# Tuning a minibinder against holo-[acyl-carrier-protein] synthase

The target is holo-[acyl-carrier-protein] synthase from Bacillota: MSAIYMKAKGVMDVLKPEPLRVGLDVVLVSRVEQMYNKRPRQFVQRFFGEDEREYCLAPSRPACRFQRFAGRIAAKEAVMKVLGQGWPRLSWTDIQIVSDGSGRPVVELRGKALEIMDRLGLASIQVSITHDGDIAAAVAVGISRMVDSDGLN

The starting binder has 71 residues: DDDDDDDDDDDEFKKIVLEQADILIPQVIPELVERLKELGIDPRSTGIAEKMKKALYEIFDDILDELDDDN

Predicted complex (target, then binder):
Amino acid sequence: MSAIYMKAKGVMDVLKPEPLRVGLDVVLVSRVEQMYNKRPRQFVQRFFGEDEREYCLAPSRPACRFQRFAGRIAAKEAVMKVLGQGWPRLSWTDIQIVSDGSGRPVVELRGKALEIMDRLGLASIQVSITHDGDIAAAVAVGISRMVDSDGLN
Amino acid sequence: DDDDDDDDDDDEFKKIVLEQADILIPQVIPELVERLKELGIDPRSTGIAEKMKKALYEIFDDILDELDDDN
């Protein structure tokens, strides 16, 4: 396919990126606690990077810690759905849910997850985490980059 | 010439975002209900669906605000 062919096709460009992608997931806090209790060190190391571990373990109450763990896992699953790929192709730590200065969850992608985000043409992924009793739920929204005539900024 | 196209692209992208929100937000509830049922939870025993819908509206509002600010 020649470069001339691709530029002429740009006027008939049917490859508009999806402006938004949505993913969601739900996790039971009690199930996350059971996973942790079986192998606490392996659980923490498998799912969380250092900043996430510090955040999730900060509360003195174990119930609050498990809510934080479950919320982060739900958020990572929601992000994986936005990316259209998950475990085992992505490590759980390739998707980091960190906090900004206001405590709001922020998505940081690394490794293969970042490569997929770039290939999908996403400028950012936003996430929200909510709880109700034993339920931790998260939704993630991927936002496409606005692409001009050059196609790559 | 090309300056007109830049402004039109931003306005068209906002329109597409609004249309996608109208499509995507209603689709979230059935997916959430299906996930709750897989976990053995009666969807009517929890307020999580309404909280998730609110969270989605807030995310879309933030996206639209960022598009305005970035112009």
């Amino acid at each position: 396919m020649s470069a001339i062919y691709m530029k002429a096709k740009g006027v008939m460009d049917v490859l508009k990126p999806e402006p938004l992608r949505v993913g969601l997931d739900v996790v039971l806090v009690s199930r996350v606690e059971q996973m942790y209790n079986k192998r606490p060190r392996q659980f923490v190391q498998r799912f969380f990077g250092e900043d996430e571990r510090e955040y999730c373990l900060a509360p003195s109450r174990p119930a609050c810690r498990f809510q934080r763990f479950a919320g982060r896992i739900a958020a990572k699953e929601a992000v994986m759905k936005v990316l259209g790929q998950g475990w085992p192709r992505l490590s759980w730590t390739d998707i980091q849910i960190v906090s900004d200065g206001s405590g709001r969850p922020v998505v940081e992608l690394r490794g293969k997850a970042l490569e997929i985000m770039d290939r999908l043409g996403l400028a950012s992924i936003q996430v929200s985490i909510t709880h109700d009793g034993d339920i931790a739920a998260a939704v993630a929204v991927g936002i496409s980059r606005m692409v001009d005539s050059d196609g790559l900024n | 010439d090309d300056d007109d196209d830049d402004d039109d692209d931003d306005d068209e992208f906002k329109k597409i975002v609004l249309e996608q929100a109208d499509i995507l937000i209603p689709q979230v509830i059935p997916e959430l209900v299906e996930r709750l049922k897989e976990l053995g939870i009666d969807p009517r025993s929890t307020g999580i669906a309404e909280k998730m819908k609110k969270a989605l509206y807030e995310i879309f509002d933030d996206i639209l605000d960022e598009l305005d600010d970035d112009n």

The binder lays two helices across the target's strands. The site includes hydrophobic target residues such as Leu20, Leu24, Ile135 and Val141, along with charged Asp25, Lys81 and Asp132. All structures and binding outcomes here are computed, not measured.

Each design modifies the current lead, initially the starting binder. Residues belong to the binder unless marked as the target's.

## Phenylalanine in place of Arg35, isoleucine in place of Leu39

Arg35 forms a salt bridge with target Asp25, near target Lys81, while Leu39 touches target Val26 and Leu28. What happens to binding with these mutations?

It is predicted to deteriorate sharply. Phe35 touches target Val26, and Ile39 keeps only target Leu28. A nonpolar ring may suit the nearby charges poorly, though either mutation could be responsible.

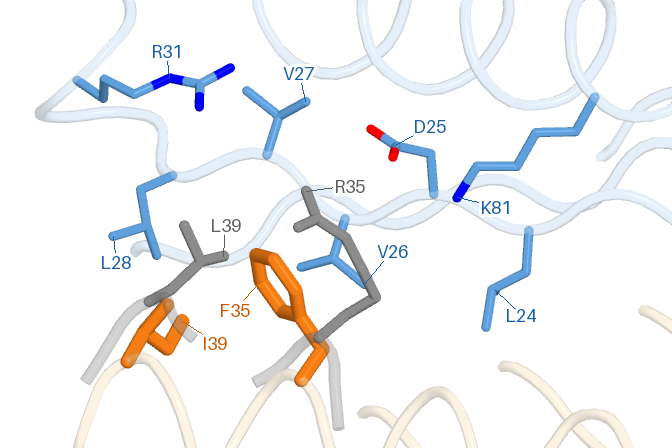
Phenylalanine at 35 and isoleucine at 39 near target Asp25, Val26 and Leu28, with old side chains gray, new ones orange and target residues blue. Dashes in these pictures mark polar contacts in a single prediction; the description keeps to bonds found in a majority of the models.

## Serine in place of Glu31, tyrosines in place of Leu32 and Thr46

Glu31 and Leu32 rest on target Leu24, and Thr46 hydrogen-bonds to target Asp132. Would these mutations make a poorer binder?

Yes, a far poorer one is predicted, with no reliable placement on the target. The bulky tyrosines may crowd the interface.

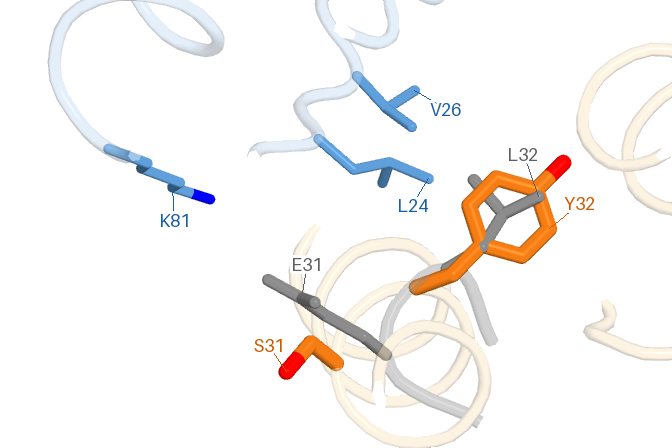
Serine at 31 and tyrosine at 32 near target Leu24.

## Glutamate in place of Ile63, isoleucine in place of Leu67

Ile63 lies against target Ile143, and Leu67 grazes target Met146. Should this design gain binding?

No, it loses predicted binding. Glu63 keeps the contact and hydrogen-bonds to target Gln126, but Ile67 has no stable partner and Phe13 leaves target Pro19. A charge beside hydrophobic surface may cost more than the bond repays.

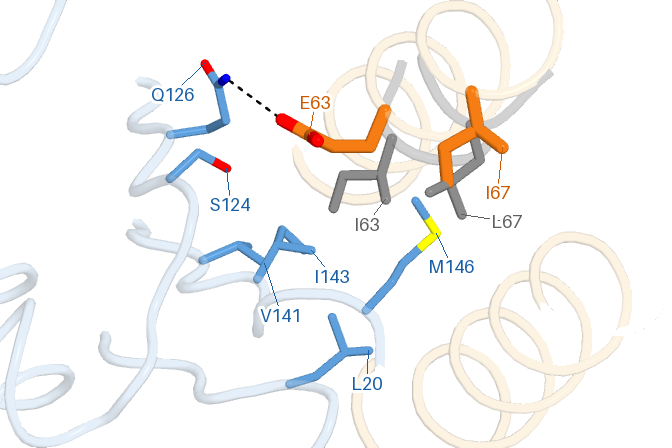
Glutamate at 63 and isoleucine at 67 near target Gln126 and Ile143.

## Tryptophan in place of Phe13, methionine in place of Ile41, asparagine in place of Asp62

Phe13 touches target Pro19 and Met146, Ile41 meets target Ile135, and Asp62 skims target Arg104 and Gln126. Do these mutations compromise binding?

No, modelled binding is intact, and the lead stays. Trp13 adds target Ser144, while the other contacts persist, probably because each side chain broadly resembles its predecessor.

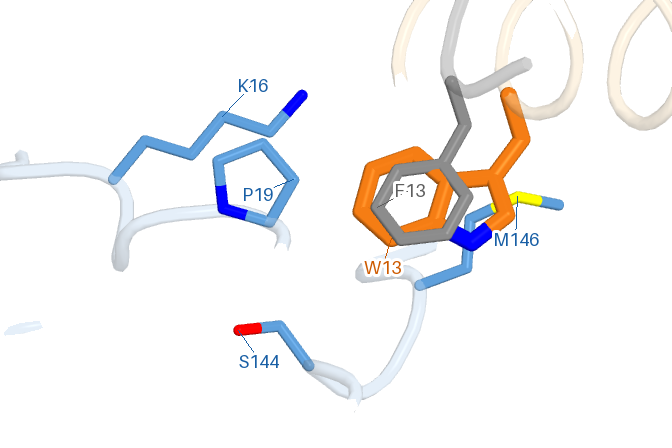
Tryptophan at 13 near target Pro19, Ser144 and Met146.

## Arginine in place of Val17, isoleucine in place of Thr46, phenylalanine in place of Ile59

Val17 brushes target Leu20, Thr46 bonds to target Asp132, and Ile59 rests on target Val141. Will this design bind worse?

Yes, far worse by prediction, and its bound position is uncertain. Both designs that replace Thr46 fare badly, hinting that its hydrogen bond matters, but neither isolates it.

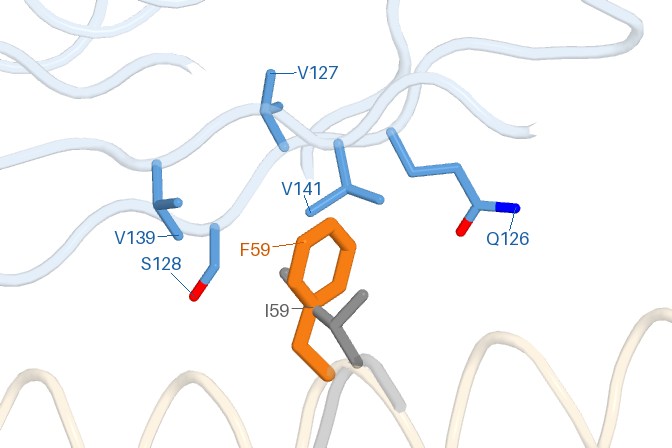
Phenylalanine at 59 near target Val141.

## Histidines in place of Arg35 and Asp62

Arg35 pairs with target Asp25, while Asp62 just reaches target Arg104 and Gln126. Do histidines make a better binder?

No, computed binding stays about the same. His35 touches target Leu24 and Val26 and hydrogen-bonds to target Lys81, while His62 settles against its neighbors. These gains may offset the lost salt bridge.

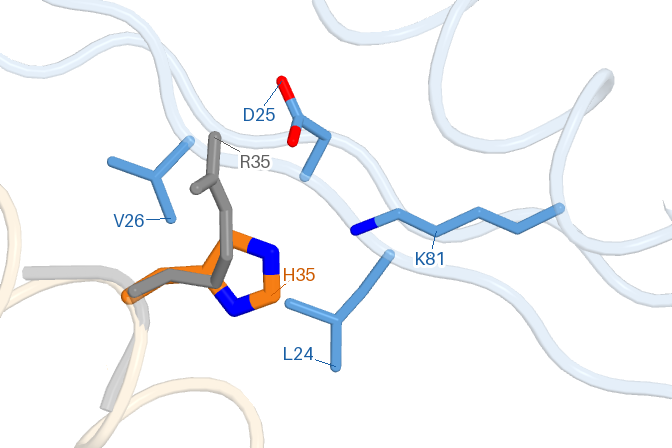
Histidine at 35 near target Asp25 and Lys81.

## Methionine in place of Leu24, lysine in place of Arg35

Binder Leu24 contacts target Leu20 and Val22, and Arg35 pairs with target Asp25. How does binding respond?

It is expected to stay level. Met24 adds target Arg21. Lys35 keeps both the salt bridge and the like charge near target Lys81, so the balance probably changes little.

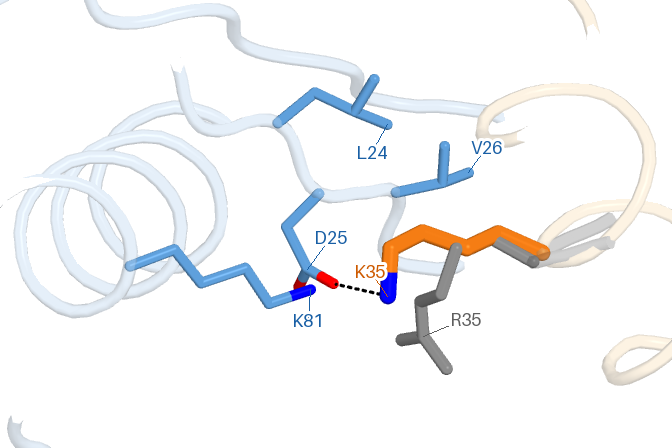
Lysine at 35 near target Asp25 and Lys81.

## Isoleucine in place of Asp10, glutamine in place of Arg35

Asp10 touches target Met146, and Arg35 sits by target Asp25 and Lys81. Suppose both mutations are present: is the binder poorer?

No, it is predicted to be better and becomes the current lead. Gln35 hydrogen-bonds to the backbone of target Leu24 and Val26, and Ile10 meets target Met146. Relieving charge repulsion and giving methionine a hydrophobic partner could both contribute.

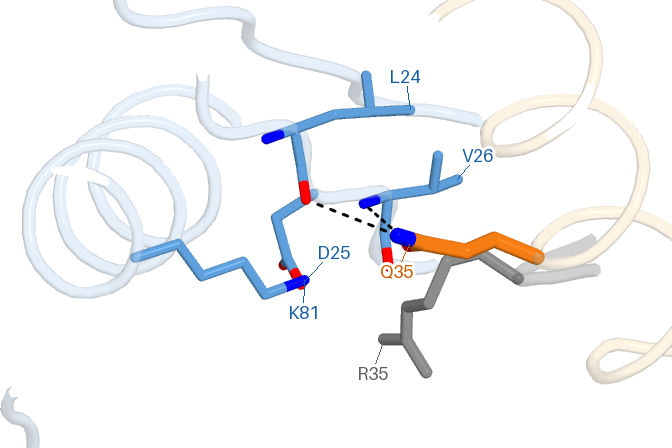
Glutamine at 35 near target Leu24 and Val26.

## Isoleucine in place of Met52, leucine in place of Asp70

Met52 covers target Leu24, Ala137, Ala138 and Val139, while Asp70 has no lasting contact. Is this a gain-of-binding design?

Yes, it gains predicted binding, and both mutations join the lead. Ile52 touches target Leu24, Thr130 and Ala137, and Leu70 remains free. A compact, branched side chain may fit better at 52, although its effect is not isolated.

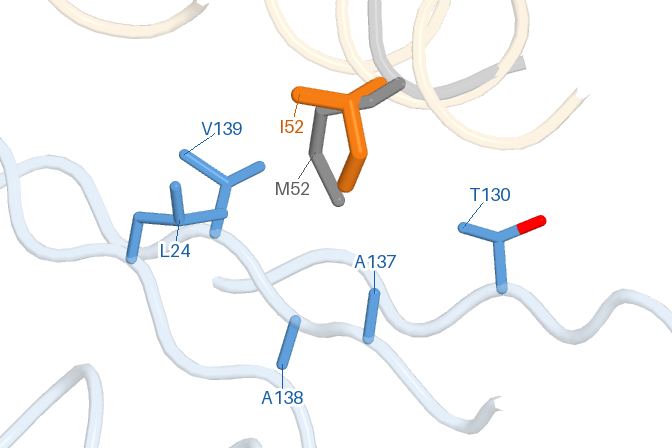
Isoleucine at 52 near target Thr130 and Ala137.

## Leucine in place of Glu12, phenylalanine in place of Ile52

Glu12 has no regular partner, and Ile52 sits against target Leu24, Thr130 and Ala137. Is binding compromised?

Yes, modelled binding weakens. Leu12 stays free, and Phe52 trades target Thr130 for target Ala138 and Val139. This resembles the earlier methionine, suggesting that larger side chains fit less well here.

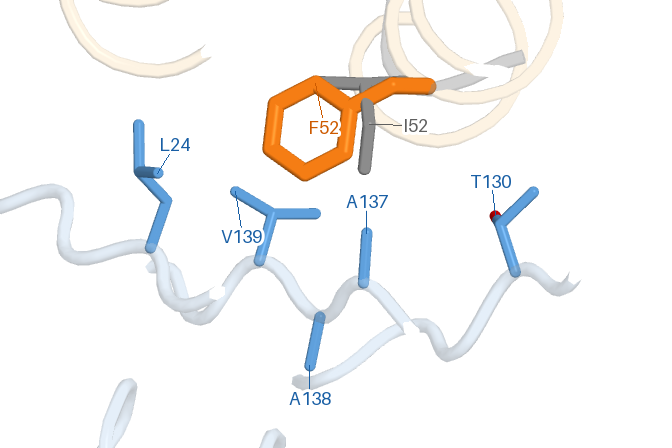
Phenylalanine at 52 near target Ala137 and Val139.

## Tyrosine in place of Leu36, valine in place of Ile48

Leu36 grazes target Val26 and Ile135, while Ile48 nestles among target Thr130, His131, Asp132, Ile135 and Ala137. Is this design going to bind worse?

Yes, much worse by prediction. Tyr36 engages its neighbors more fully, but Val48 retains only target Asp132 and Ile135. Valine may leave a gap, or tyrosine may crowd the fit.

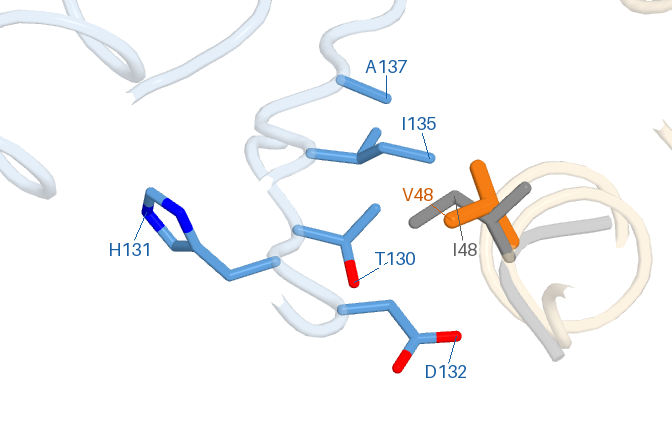
Valine at 48 near target Thr130, Asp132 and Ile135.

## Valine in place of Glu31, glutamine in place of Glu66

Glu31 touches target Leu24, and Glu66 brushes target Gln126. Does removing these charges improve binding?

No, computed binding is about the same. Both replacements keep those contacts, suggesting that neither charge is essential.

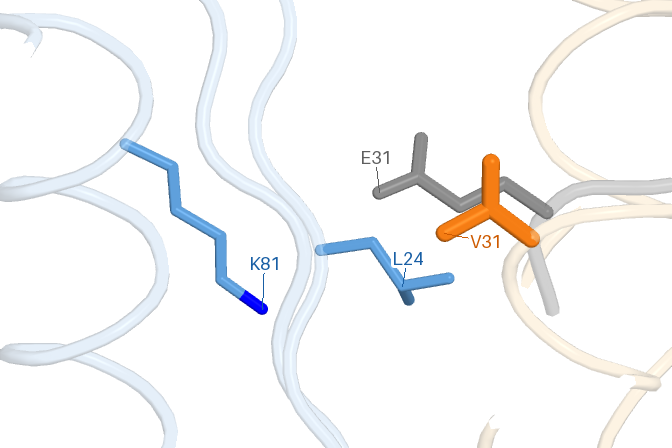
Valine at 31 near target Leu24 and Lys81.

## Glutamate in place of Asp8, lysine in place of Leu18

Neither original residue consistently touches the target. What happens to binding?

It is predicted to stay level, probably because the replacements also remain outside the interface.

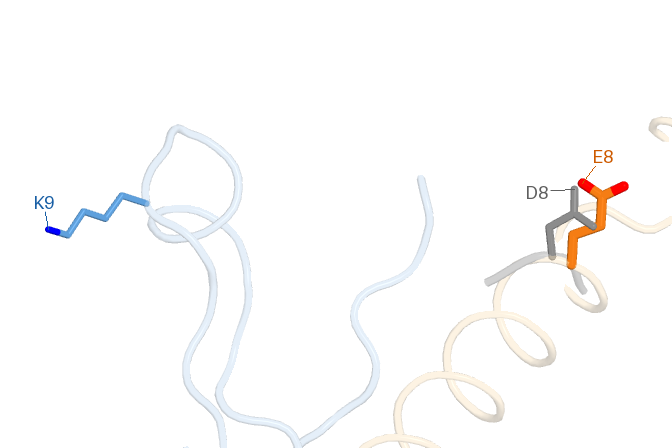
Glutamate at 8, shown with target Lys9.

## Tryptophan in place of Glu31, arginine in place of Gly47

Glu31 rests on target Leu24, and the Gly47 backbone hydrogen-bonds to target Asp132. Would these larger residues make a poorer binder?

No, it is modelled as about equally good, and the lead stays. Trp31 adds target Val22 and Gly23, perhaps offset by Val28 leaving target Leu24. Arg47 keeps the backbone bond.

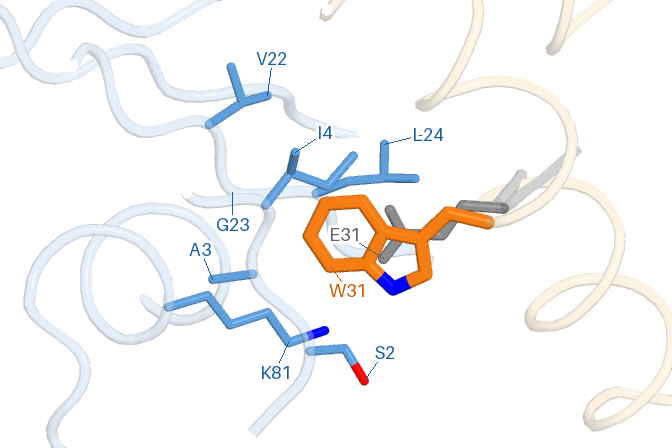
Tryptophan at 31 near target Val22, Gly23 and Leu24.

## Glutamine in place of Glu12, tyrosine in place of Ile59

Glu12 is free, while Ile59 now contacts target Gln126, Val127, Ser128 and Val141. Should we expect a gain?

No, predicted binding drops. Gln12 stays free, and Tyr59 keeps only target Gln126 and Val141. The binder shifts, and Asp62 loses a salt bridge to target Arg104, suggesting that the ring is too bulky.

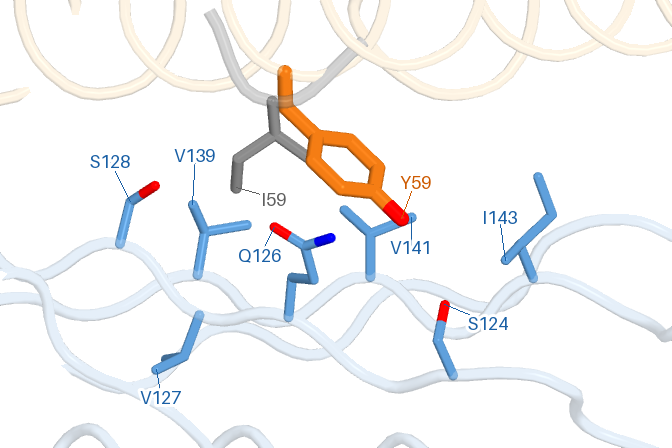
Tyrosine at 59 near target Gln126 and Val141.

## Lysine in place of Asp9, tyrosine in place of Phe13, valine in place of Leu32

Asp9 skims target Met146 and Asp148, Phe13 touches target Pro19, Ile143 and Met146, and Leu32 meets target Leu24. Do these mutations compromise binding?

No, they strengthen predicted binding and join the lead. Tyr13 keeps the ring's contacts and hydrogen-bonds to the backbone of target Ser144. Lys9 stays peripheral, and Val32 retains target Leu24. The new bond plausibly helps, but the three mutations share the result.

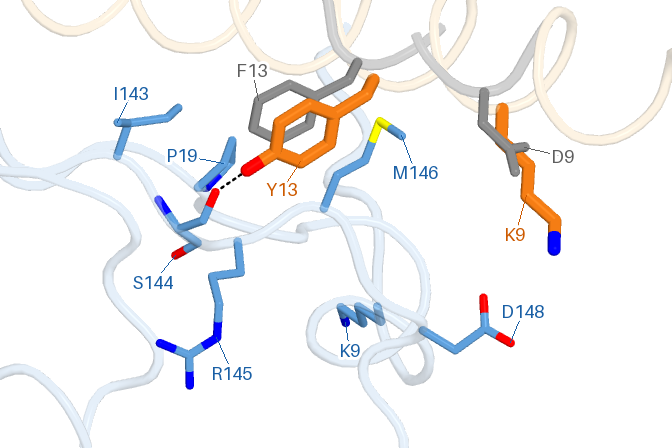
Tyrosine at 13 and lysine at 9 near target Ser144 and Met146.

## What this target wants

The best design carries Lys9, Ile10, Tyr13, Val32, Gln35, Ile52 and Leu70, and is predicted to bind far better than the start: DDDDDDDDKIDEYKKIVLEQADILIPQVIPEVVEQLKELGIDPRSTGIAEKIKKALYEIFDDILDELDDLN

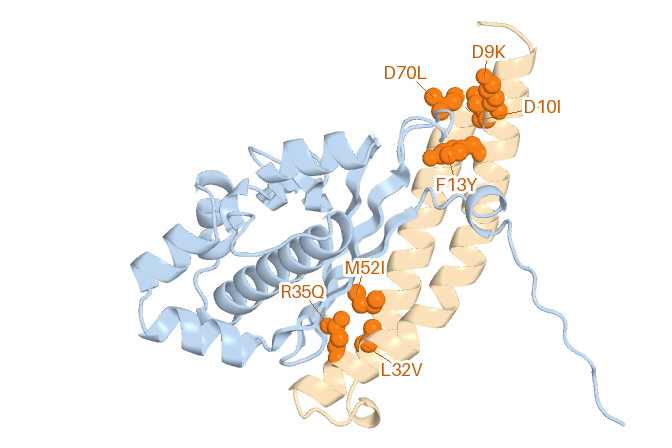
The final complex, with the target pale blue, the binder pale orange and mutated side chains as orange spheres.

Because mutations come in groups, preferences at single positions are inferences. Along the second helix, the predictions favor isoleucines at 48, 52, 59 and 63 against the target's strands. On the first, they favor a hydrophobic residue at 10 and side chains that hydrogen-bond to the target's backbone: tyrosine at 13 and neutral glutamine at 35. They also favor keeping Leu39 beside target Val26 and Thr46 beside target Asp132.

Positions 8, 18 and 31 appear more tolerant. The predictions argue against aromatic rings at 32, 36, 52 or 59, phenylalanine at 35, a shorter side chain at 48 and a negative charge at 63.